Scientist: The target is inactive dihydropteroate synthase 2 from Mycobacteriales, possibly just one domain of it: MVDAVIGEVTAAAERAAAAGVARDRILIDPTHDFGKNTFHGLALLRHTKDLVNTGWPVLMALSNKDFVGETLGVGLTERLEGTLAATALAAAAGARMFRVHEVGPTRRVLEMVAAIQGERAPARTVRGLA

The starting binder is a 126-residue nanobody: QVQLVESGGGLVQAGGSLRLSCAVSGRTSSVYLNGWFRQAPGKEREFVAGIIVTTGTTYVADSAKGRFTISRDNAKNSVYLQMDSLKPEDTALYYCAAGVYVNIDHPSDPKDYDYWGQGTQVTVSS

Predicted starting complex, target first:
């Protein structure tokens, strides 16, 4: 299923480019398949690096998806932590484009991922270390 | 780890044009979003224009639509704001900004920008 989804979105992107759509106007969005069932959503997230490695810009629209609520057994108002965890893992795997509802919290998570990966300096470095 | 230096500001008469430049240095490979903001005395910092580095998609605030154009030269790591048909209300300190991630629905929120320049003054006389 995951390999088929990656193959299908990649083929669709190549067809659009071949039809004359500028490549910089094409992006792939695997999160359309997250609604099928929770196991498919988790599996696609595990393979985020494969999606990034296609070379197409990848959009991750993870906010408040049903797979988060089913995974944690929580309702819509309690999905933030799970959404942020999924976001952090996707960013660590190389995703850079997001569609998010919780802008502030998502910003902070992505800043931490970037800092951990050496792509962003800490805002403050006042704590002394020997 | 990303530095931004603006230039090109100055005094111009209403109806005139200016081109602002922003040199982006440091870990430029981590920058996926560039933007221009402005702040007039006594007002909040407001979004002017933004560009997504990988796709080239641009966003322009309603107040600048049709008059201002954002662009990026990837080889030079430079971001530009072409400002045409300038009005006195465009007078402000203009800031270049950069983000390491893109929220495609909300590129106009200053909280989505991780790095900021010191600003370049644009003054439009009537």
């Amino acid at each position: 299923m995951v390999d088929a989804v990656i193959g299908e979105v990649t083929a669709a992107a190549e067809r659009a480019a071949a039809a004359g759509v500028a490549r910089d106007r094409i992006l792939i969005d695997p999160t359309h398949d997250f609604g099928k069932n929770t196991f498919h959503g988790l599996a696609l997230l595990r393979h985020t690096k494969d999606l990034v490695n296609t070379g197409w810009p990848v959009l991750m629209a993870l906010s408040n998806k049903d797979f988060v609520g089913e995974t944690l057994g929580v309702g819509l108002t309690e999905r933030l932590e799970g959404t942020l965890a999924a976001t952090a893992l996707a960013a660590a795997a190389g995703a850079r484009m997001f569609r998010v509802h919780e802008v502030g919290p998502t910003r902070r998570v992505l800043e931490m991922v970037a800092a951990i990966q050496g792509e962003r300096a800490p805002a403050r470095t006042v704590r002394g270390l020997a | 780890q990303v530095q931004l230096v603006e230039s090109g500001g100055g005094l111009v008469q209403a109806g005139g044009s200016l081109r602002l430049s922003c040199a982006v240095s440091g870990r430029t490979s981590s920058v996926y979003l560039n933007g221009w903001f402005r702040q007039a005395p006594g007002k909040e910092r407001e979004f002017v224009a933004g560009i997504i580095v990988t796709t080239g998609t641009t966003y322009v605030a309603d107040s600048a639509k049709g008059r201002f154009t954002i662009s990026r030269d990837n080889a030079k790591n430079s971001v530009y704001l072409q400002m045409d048909s300038l009005k006195p209300e465009d007078t402000a300190l203009y800031y270049c900004a950069a983000g390491v991630y893109v929220n495609i629905d909300h590129p106009s929120d200053p909280k989505d920008y991780d790095y900021w320049g010191q600003g370049t003054q644009v003054t439009v006389s009537s």

How does it sit, numbering each chain sequentially rather than by an antibody scheme?

Colleague: Nothing here is measured: all structures and outcomes are computational predictions. CDR3 makes most of the contacts. Its V102 and I104 form backbone hydrogen bonds along the target's R96–F98 segment, while Y101 rests against the target's A91, R96, F98 and L110. Binder D105, D112 and D114 form salt bridges with target R99, R107 and R120, respectively. CDR2 covers target P57 and M97, and CDR1 reaches R96, G118 and E119.

Scientist: What does N103G+D109K do in CDR3?

Colleague: It ranks far worse, with no reliable placement on the target. Binder N103 originally touches target V100, while D109 has no consistent partner. Glycine may loosen the loop, and lysine may be repelled by this arginine-rich surface, but their effects cannot be separated.

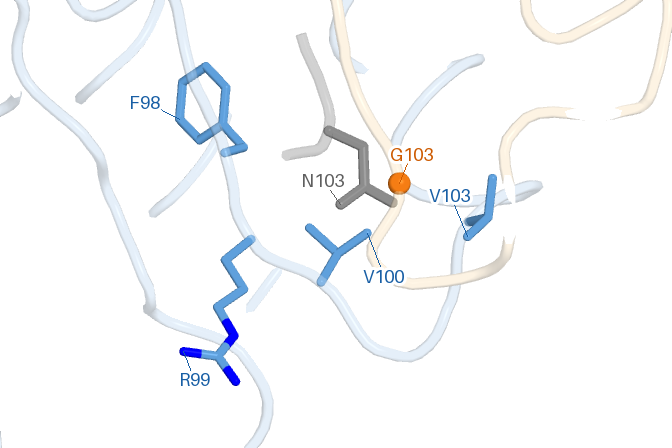
N103G beside target F98, R99, V100 and V103, with the old side chain gray, the new one orange and target residues blue. Each close-up shows one of several predicted models, with close polar atoms joined by dashes; the text follows the consensus of the predictions, so the two can differ.

Scientist: And I52F+D105I?

Colleague: A large predicted loss, leaving the binding mode uncertain. In the incumbent, still the starting design, CDR2's I52 contacts target M97 and CDR3's D105 pairs with target R99. Isoleucine cannot make that salt bridge, and phenylalanine could crowd M97. Either might be responsible.

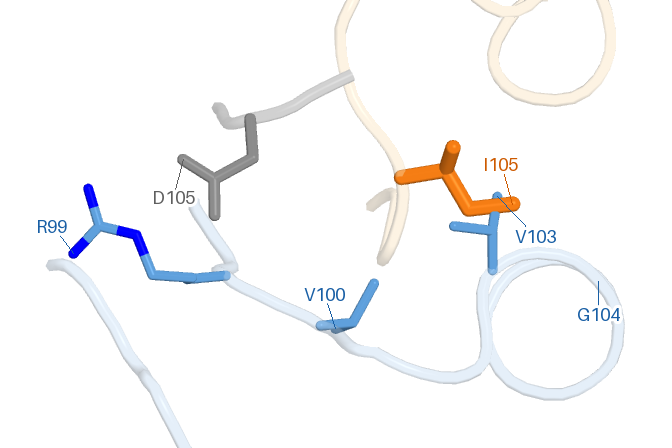
D105I near target R99, V100, V103 and G104, with the variant overlaid on the earlier pose.

Scientist: How about H106V in CDR3?

Colleague: It is predicted to be neutral, so the incumbent stays. The histidine only grazes target V100 and V103, and valine finds no lasting contact. Binder D109 picks up a salt bridge to target R107, without a net benefit.

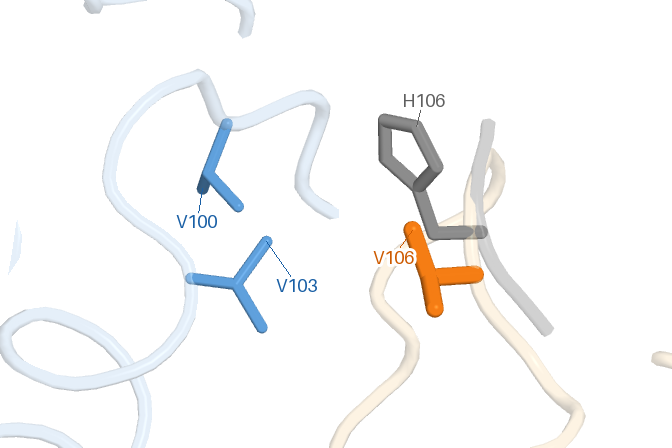
H106V with target V100 and V103.

Scientist: What happens with I104F?

Colleague: The ranking hardly moves, and I104 stays. Phenylalanine keeps the isoleucine's contacts with target L59 and R99 and its backbone bonding to F98. It also reaches target L27, while binder N103 loses touch with target V100. There seems to be room for a larger hydrophobic group, but no reward.

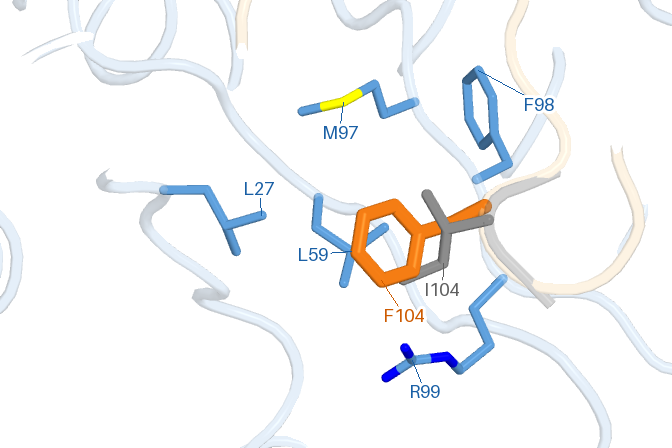
I104F among target L27, L59, M97, F98 and R99.

Scientist: What about Y32M+K111A?

Colleague: This variant ranks better and becomes the incumbent. In CDR1, Y32 contacts target R96, and the flexible methionine touches both R96 and M97. In CDR3, K111 makes a backbone hydrogen bond to target R107, whereas alanine rests against R107 and makes a backbone hydrogen bond to target R120. Binder R27 loses its bond to target G118. Removing a positive charge near arginines plausibly helps, though the credit belongs to the pair.

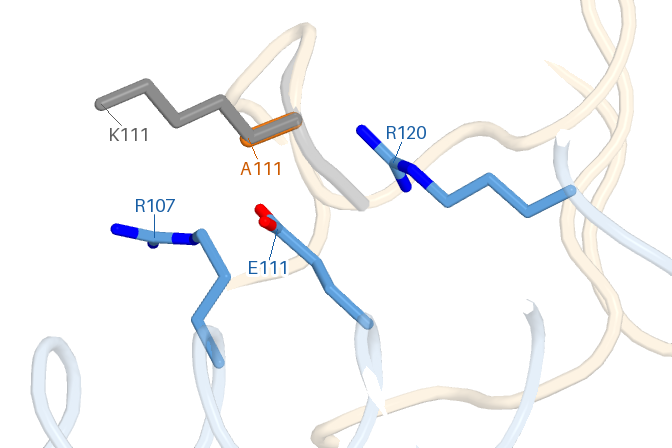
K111A with target R107, E111 and R120, the old binder overlaid on the new pose.

Scientist: With those in place, how does Y101W+I104T fare?

Colleague: It is predicted to be strongly deleterious, and no convincing complex emerges. The incumbent's Y101 nestles among target A91, R96, L110, V113 and A114, where tryptophan may be too bulky. Its I104 covers target L59, M97 and R99, a surface that the smaller, polar threonine may suit poorly. Neither mutation is tested alone.

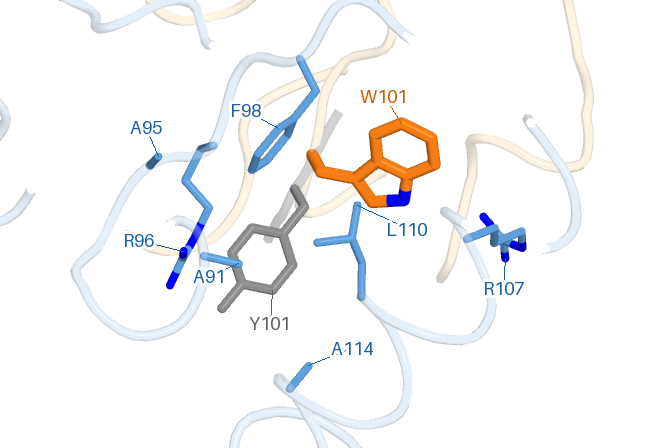
Y101W amid target A91, A95, R96, F98, R107, L110 and A114.

Scientist: And V102E by itself?

Colleague: It ranks far worse, with no dependable pose. Binder V102 lies against target M97 while its backbone bonds to R96 and F98. Valine favors an extended backbone and offers a nonpolar surface. Glutamate probably disturbs that pairing by putting a charge against methionine, even with an arginine nearby.

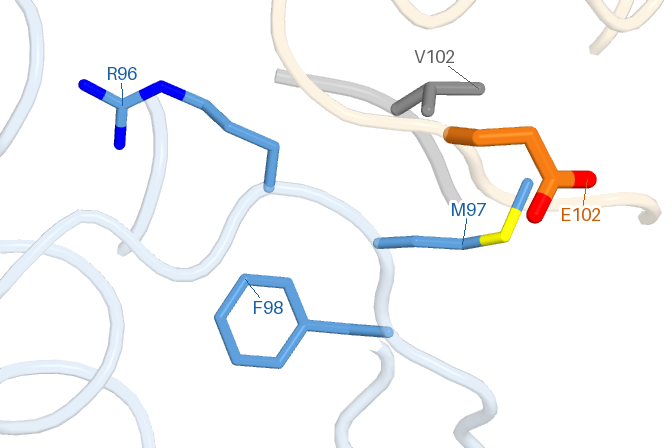
V102E alongside target R96, M97 and F98.

Scientist: What does V102M+N103R give?

Colleague: A large predicted loss, again without a trustworthy pose. Methionine keeps binder position 102 nonpolar but lacks valine's branching, which may support the backbone pairing. Binder N103 only brushes target F98, R99, V100 and V103, and arginine there could bring a positive charge close to target R107. Both explanations are tentative.

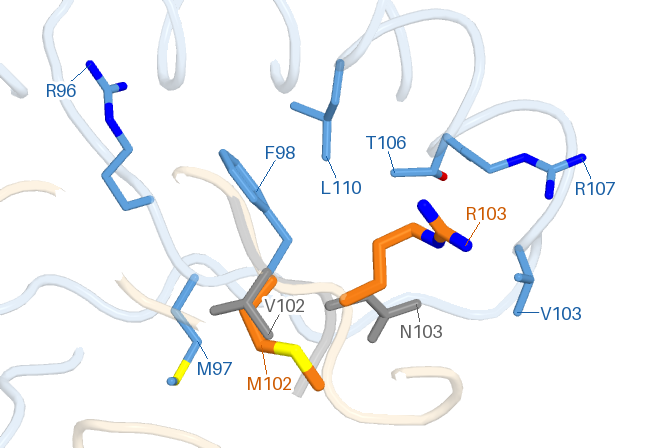
N103R and V102M with target R96, M97, F98, V103, T106, R107 and L110.

Scientist: How does S30K+H106Y compare?

Colleague: It is predicted to bind more weakly. CDR1's S30 skims target R96 and E119. Lysine forms a salt bridge with E119 but also sits near the positive R96, which may offset it. Meanwhile, tyrosine gives up the contact that binder H106 has with target V103 in the incumbent. A new salt bridge does not guarantee a gain.

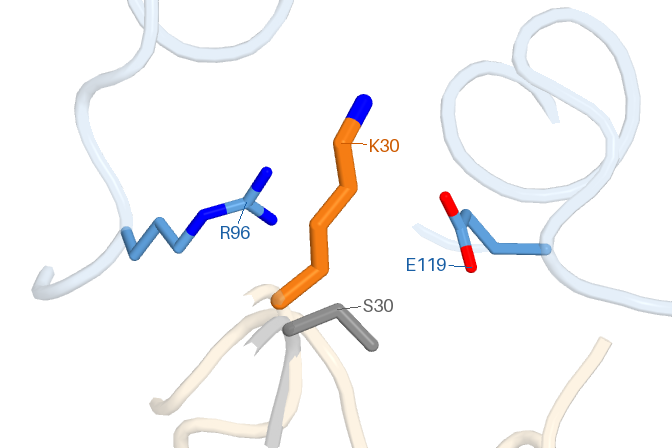
S30K with target R96 and E119.

Scientist: What about D112R+D114E in CDR3?

Colleague: That pair ranks far worse, and its placement is unresolved. The aspartates it replaces form salt bridges with target R107 and R120. Arginine at 112 would turn attraction to R107 into repulsion, which seems the likelier problem, although the longer glutamate at 114 could contribute.

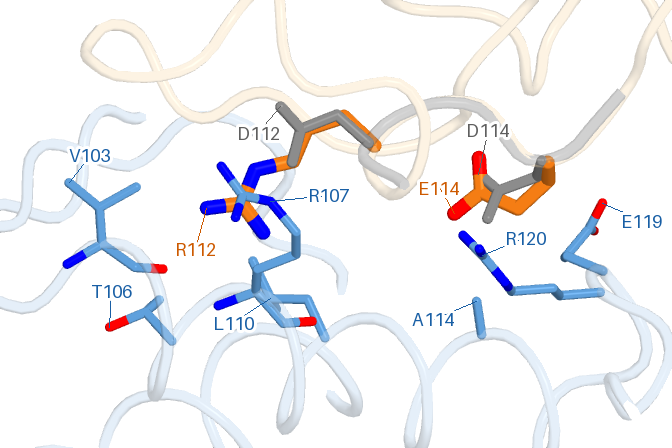
D112R and D114E near target V103, T106, R107, L110, A114, E119 and R120, with the variant overlaid on the earlier pose.

Scientist: And D114W?

Colleague: It is predicted to bind more tightly and takes over as the incumbent. The salt bridge to target R120 goes, but tryptophan lies against the target's E111, A114 and R120. A broad aromatic ring can cover alanine and the nonpolar stretches of long charged side chains, which may be worth more than an exposed ion pair. Binder Y101 loses its contacts with target V113 and A114, while T55 gains one with target P57.

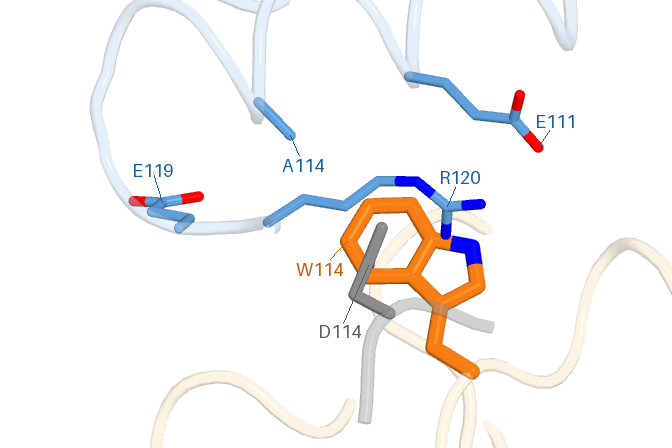
D114W with target E111, A114, E119 and R120.

Scientist: Does P110E change anything?

Colleague: There is essentially no predicted change, so proline stays. Neither residue at this CDR3 position engages the target consistently, and the added negative charge apparently has no partner within reach.

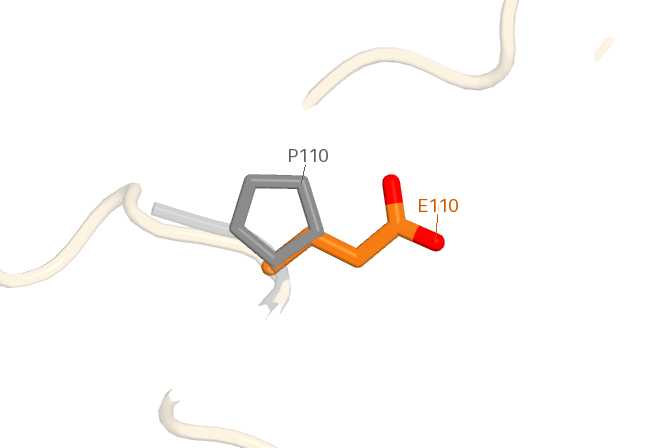
P110E, with no target residue near enough to draw.

Scientist: What comes of A111L+D112L?

Colleague: It ranks about level with the incumbent and is not kept. Binder A111 rests on target R107, while leucine there contacts target V103 and makes a backbone hydrogen bond to R107. L112 only grazes target V103, and the salt bridges from binder D112 and D109 to R107 both disappear. New hydrogen bonds to target R96 and V100 may compensate. Those salt bridges therefore look dispensable, at least in this combination.

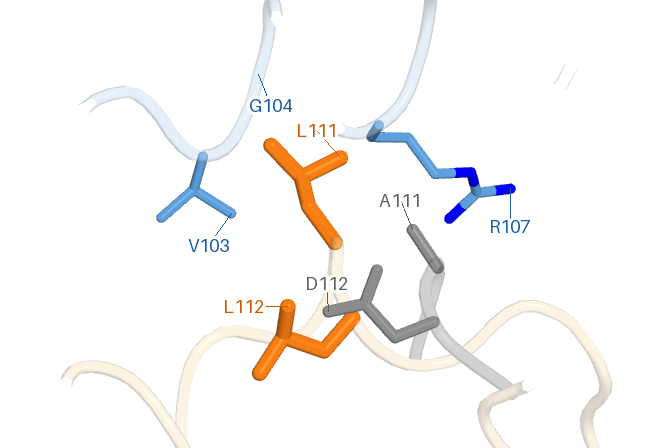
A111L and D112L with target V103, G104 and R107.

Scientist: How about T54L in CDR2?

Colleague: Predicted to be neutral, it leaves the incumbent in place. Threonine sits against target P57, whereas leucine makes only glancing contact with P57 and M97, and binder M32 loses touch with M97. Greater hydrophobicity alone seems insufficient here.

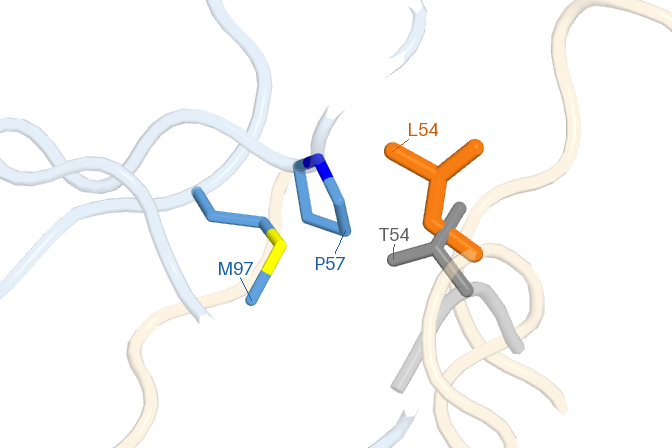
T54L beside target P57 and M97.

Scientist: And T54I+N103F?

Colleague: A predicted gain, making this the incumbent. Isoleucine, branched near the backbone like threonine, keeps the contact with target P57 and adds M97, though binder M32 and I52 both lose M97. Where binder N103 makes only faint contact, phenylalanine settles among the target's F98, V100, V103, T106, R107 and L110. Filling that largely hydrophobic patch is an appealing explanation, but neither mutation is isolated.

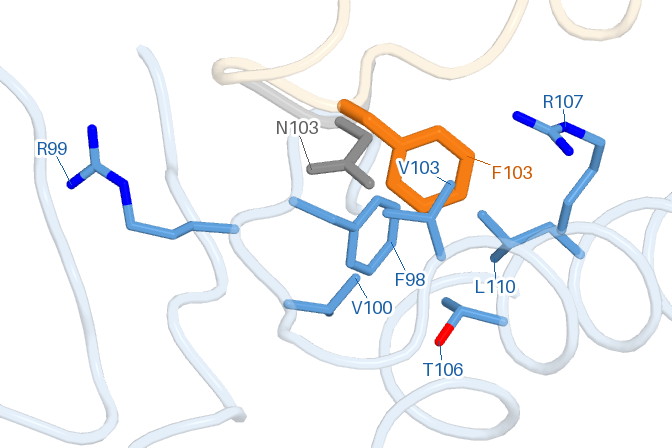
N103F among target F98, R99, V100, V103, T106, R107 and L110.

Scientist: Which design is best overall?

Colleague: The one carrying Y32M+T54I+N103F+K111A+D114W: QVQLVESGGGLVQAGGSLRLSCAVSGRTSSVMLNGWFRQAPGKEREFVAGIIVITGTTYVADSAKGRFTISRDNAKNSVYLQMDSLKPEDTALYYCAAGVYVFIDHPSDPADYWYWGQGTQVTVSS

It ranks far better than the start, with moderate confidence in its predicted interface.

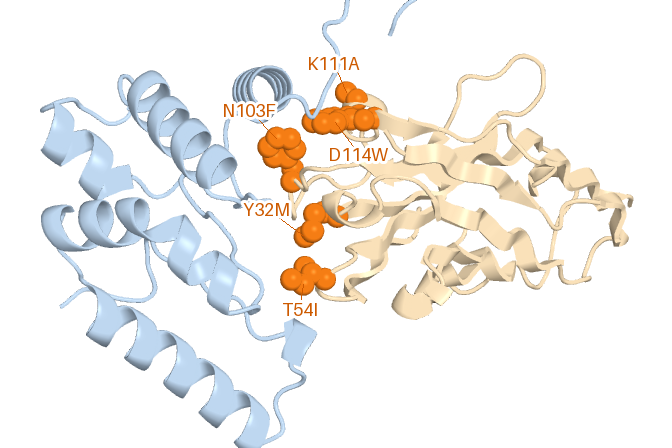
The final complex, with the target pale blue, the binder pale orange and side chains that differ from the start as orange spheres.

Scientist: So what does this target want from a binder?

Colleague: The predictions favor an extended CDR3 whose backbone pairs with target R96 and F98, with valine at binder position 102 and a hydrophobic isoleucine or phenylalanine at 104. Aromatic side chains cover the neighboring surface: Y101 by target A91 and L110, F103 between target F98 and the V103–L110 helix, and W114 by target A114 and R120. The favored design also has I54 on target P57 and M97, M32 on R96, and a small, uncharged A111 by R107. Its aspartates pair with target R99 and R107, though the R107 bridges appear replaceable. Binder positions 106 and 110 show some tolerance.

The clearest thing to avoid is glutamate at binder position 102. Added positive charge near the target's arginines also looks unfavorable, as do changes that enlarge Y101, make I104 polar or remove D105, but that evidence all comes from paired mutations.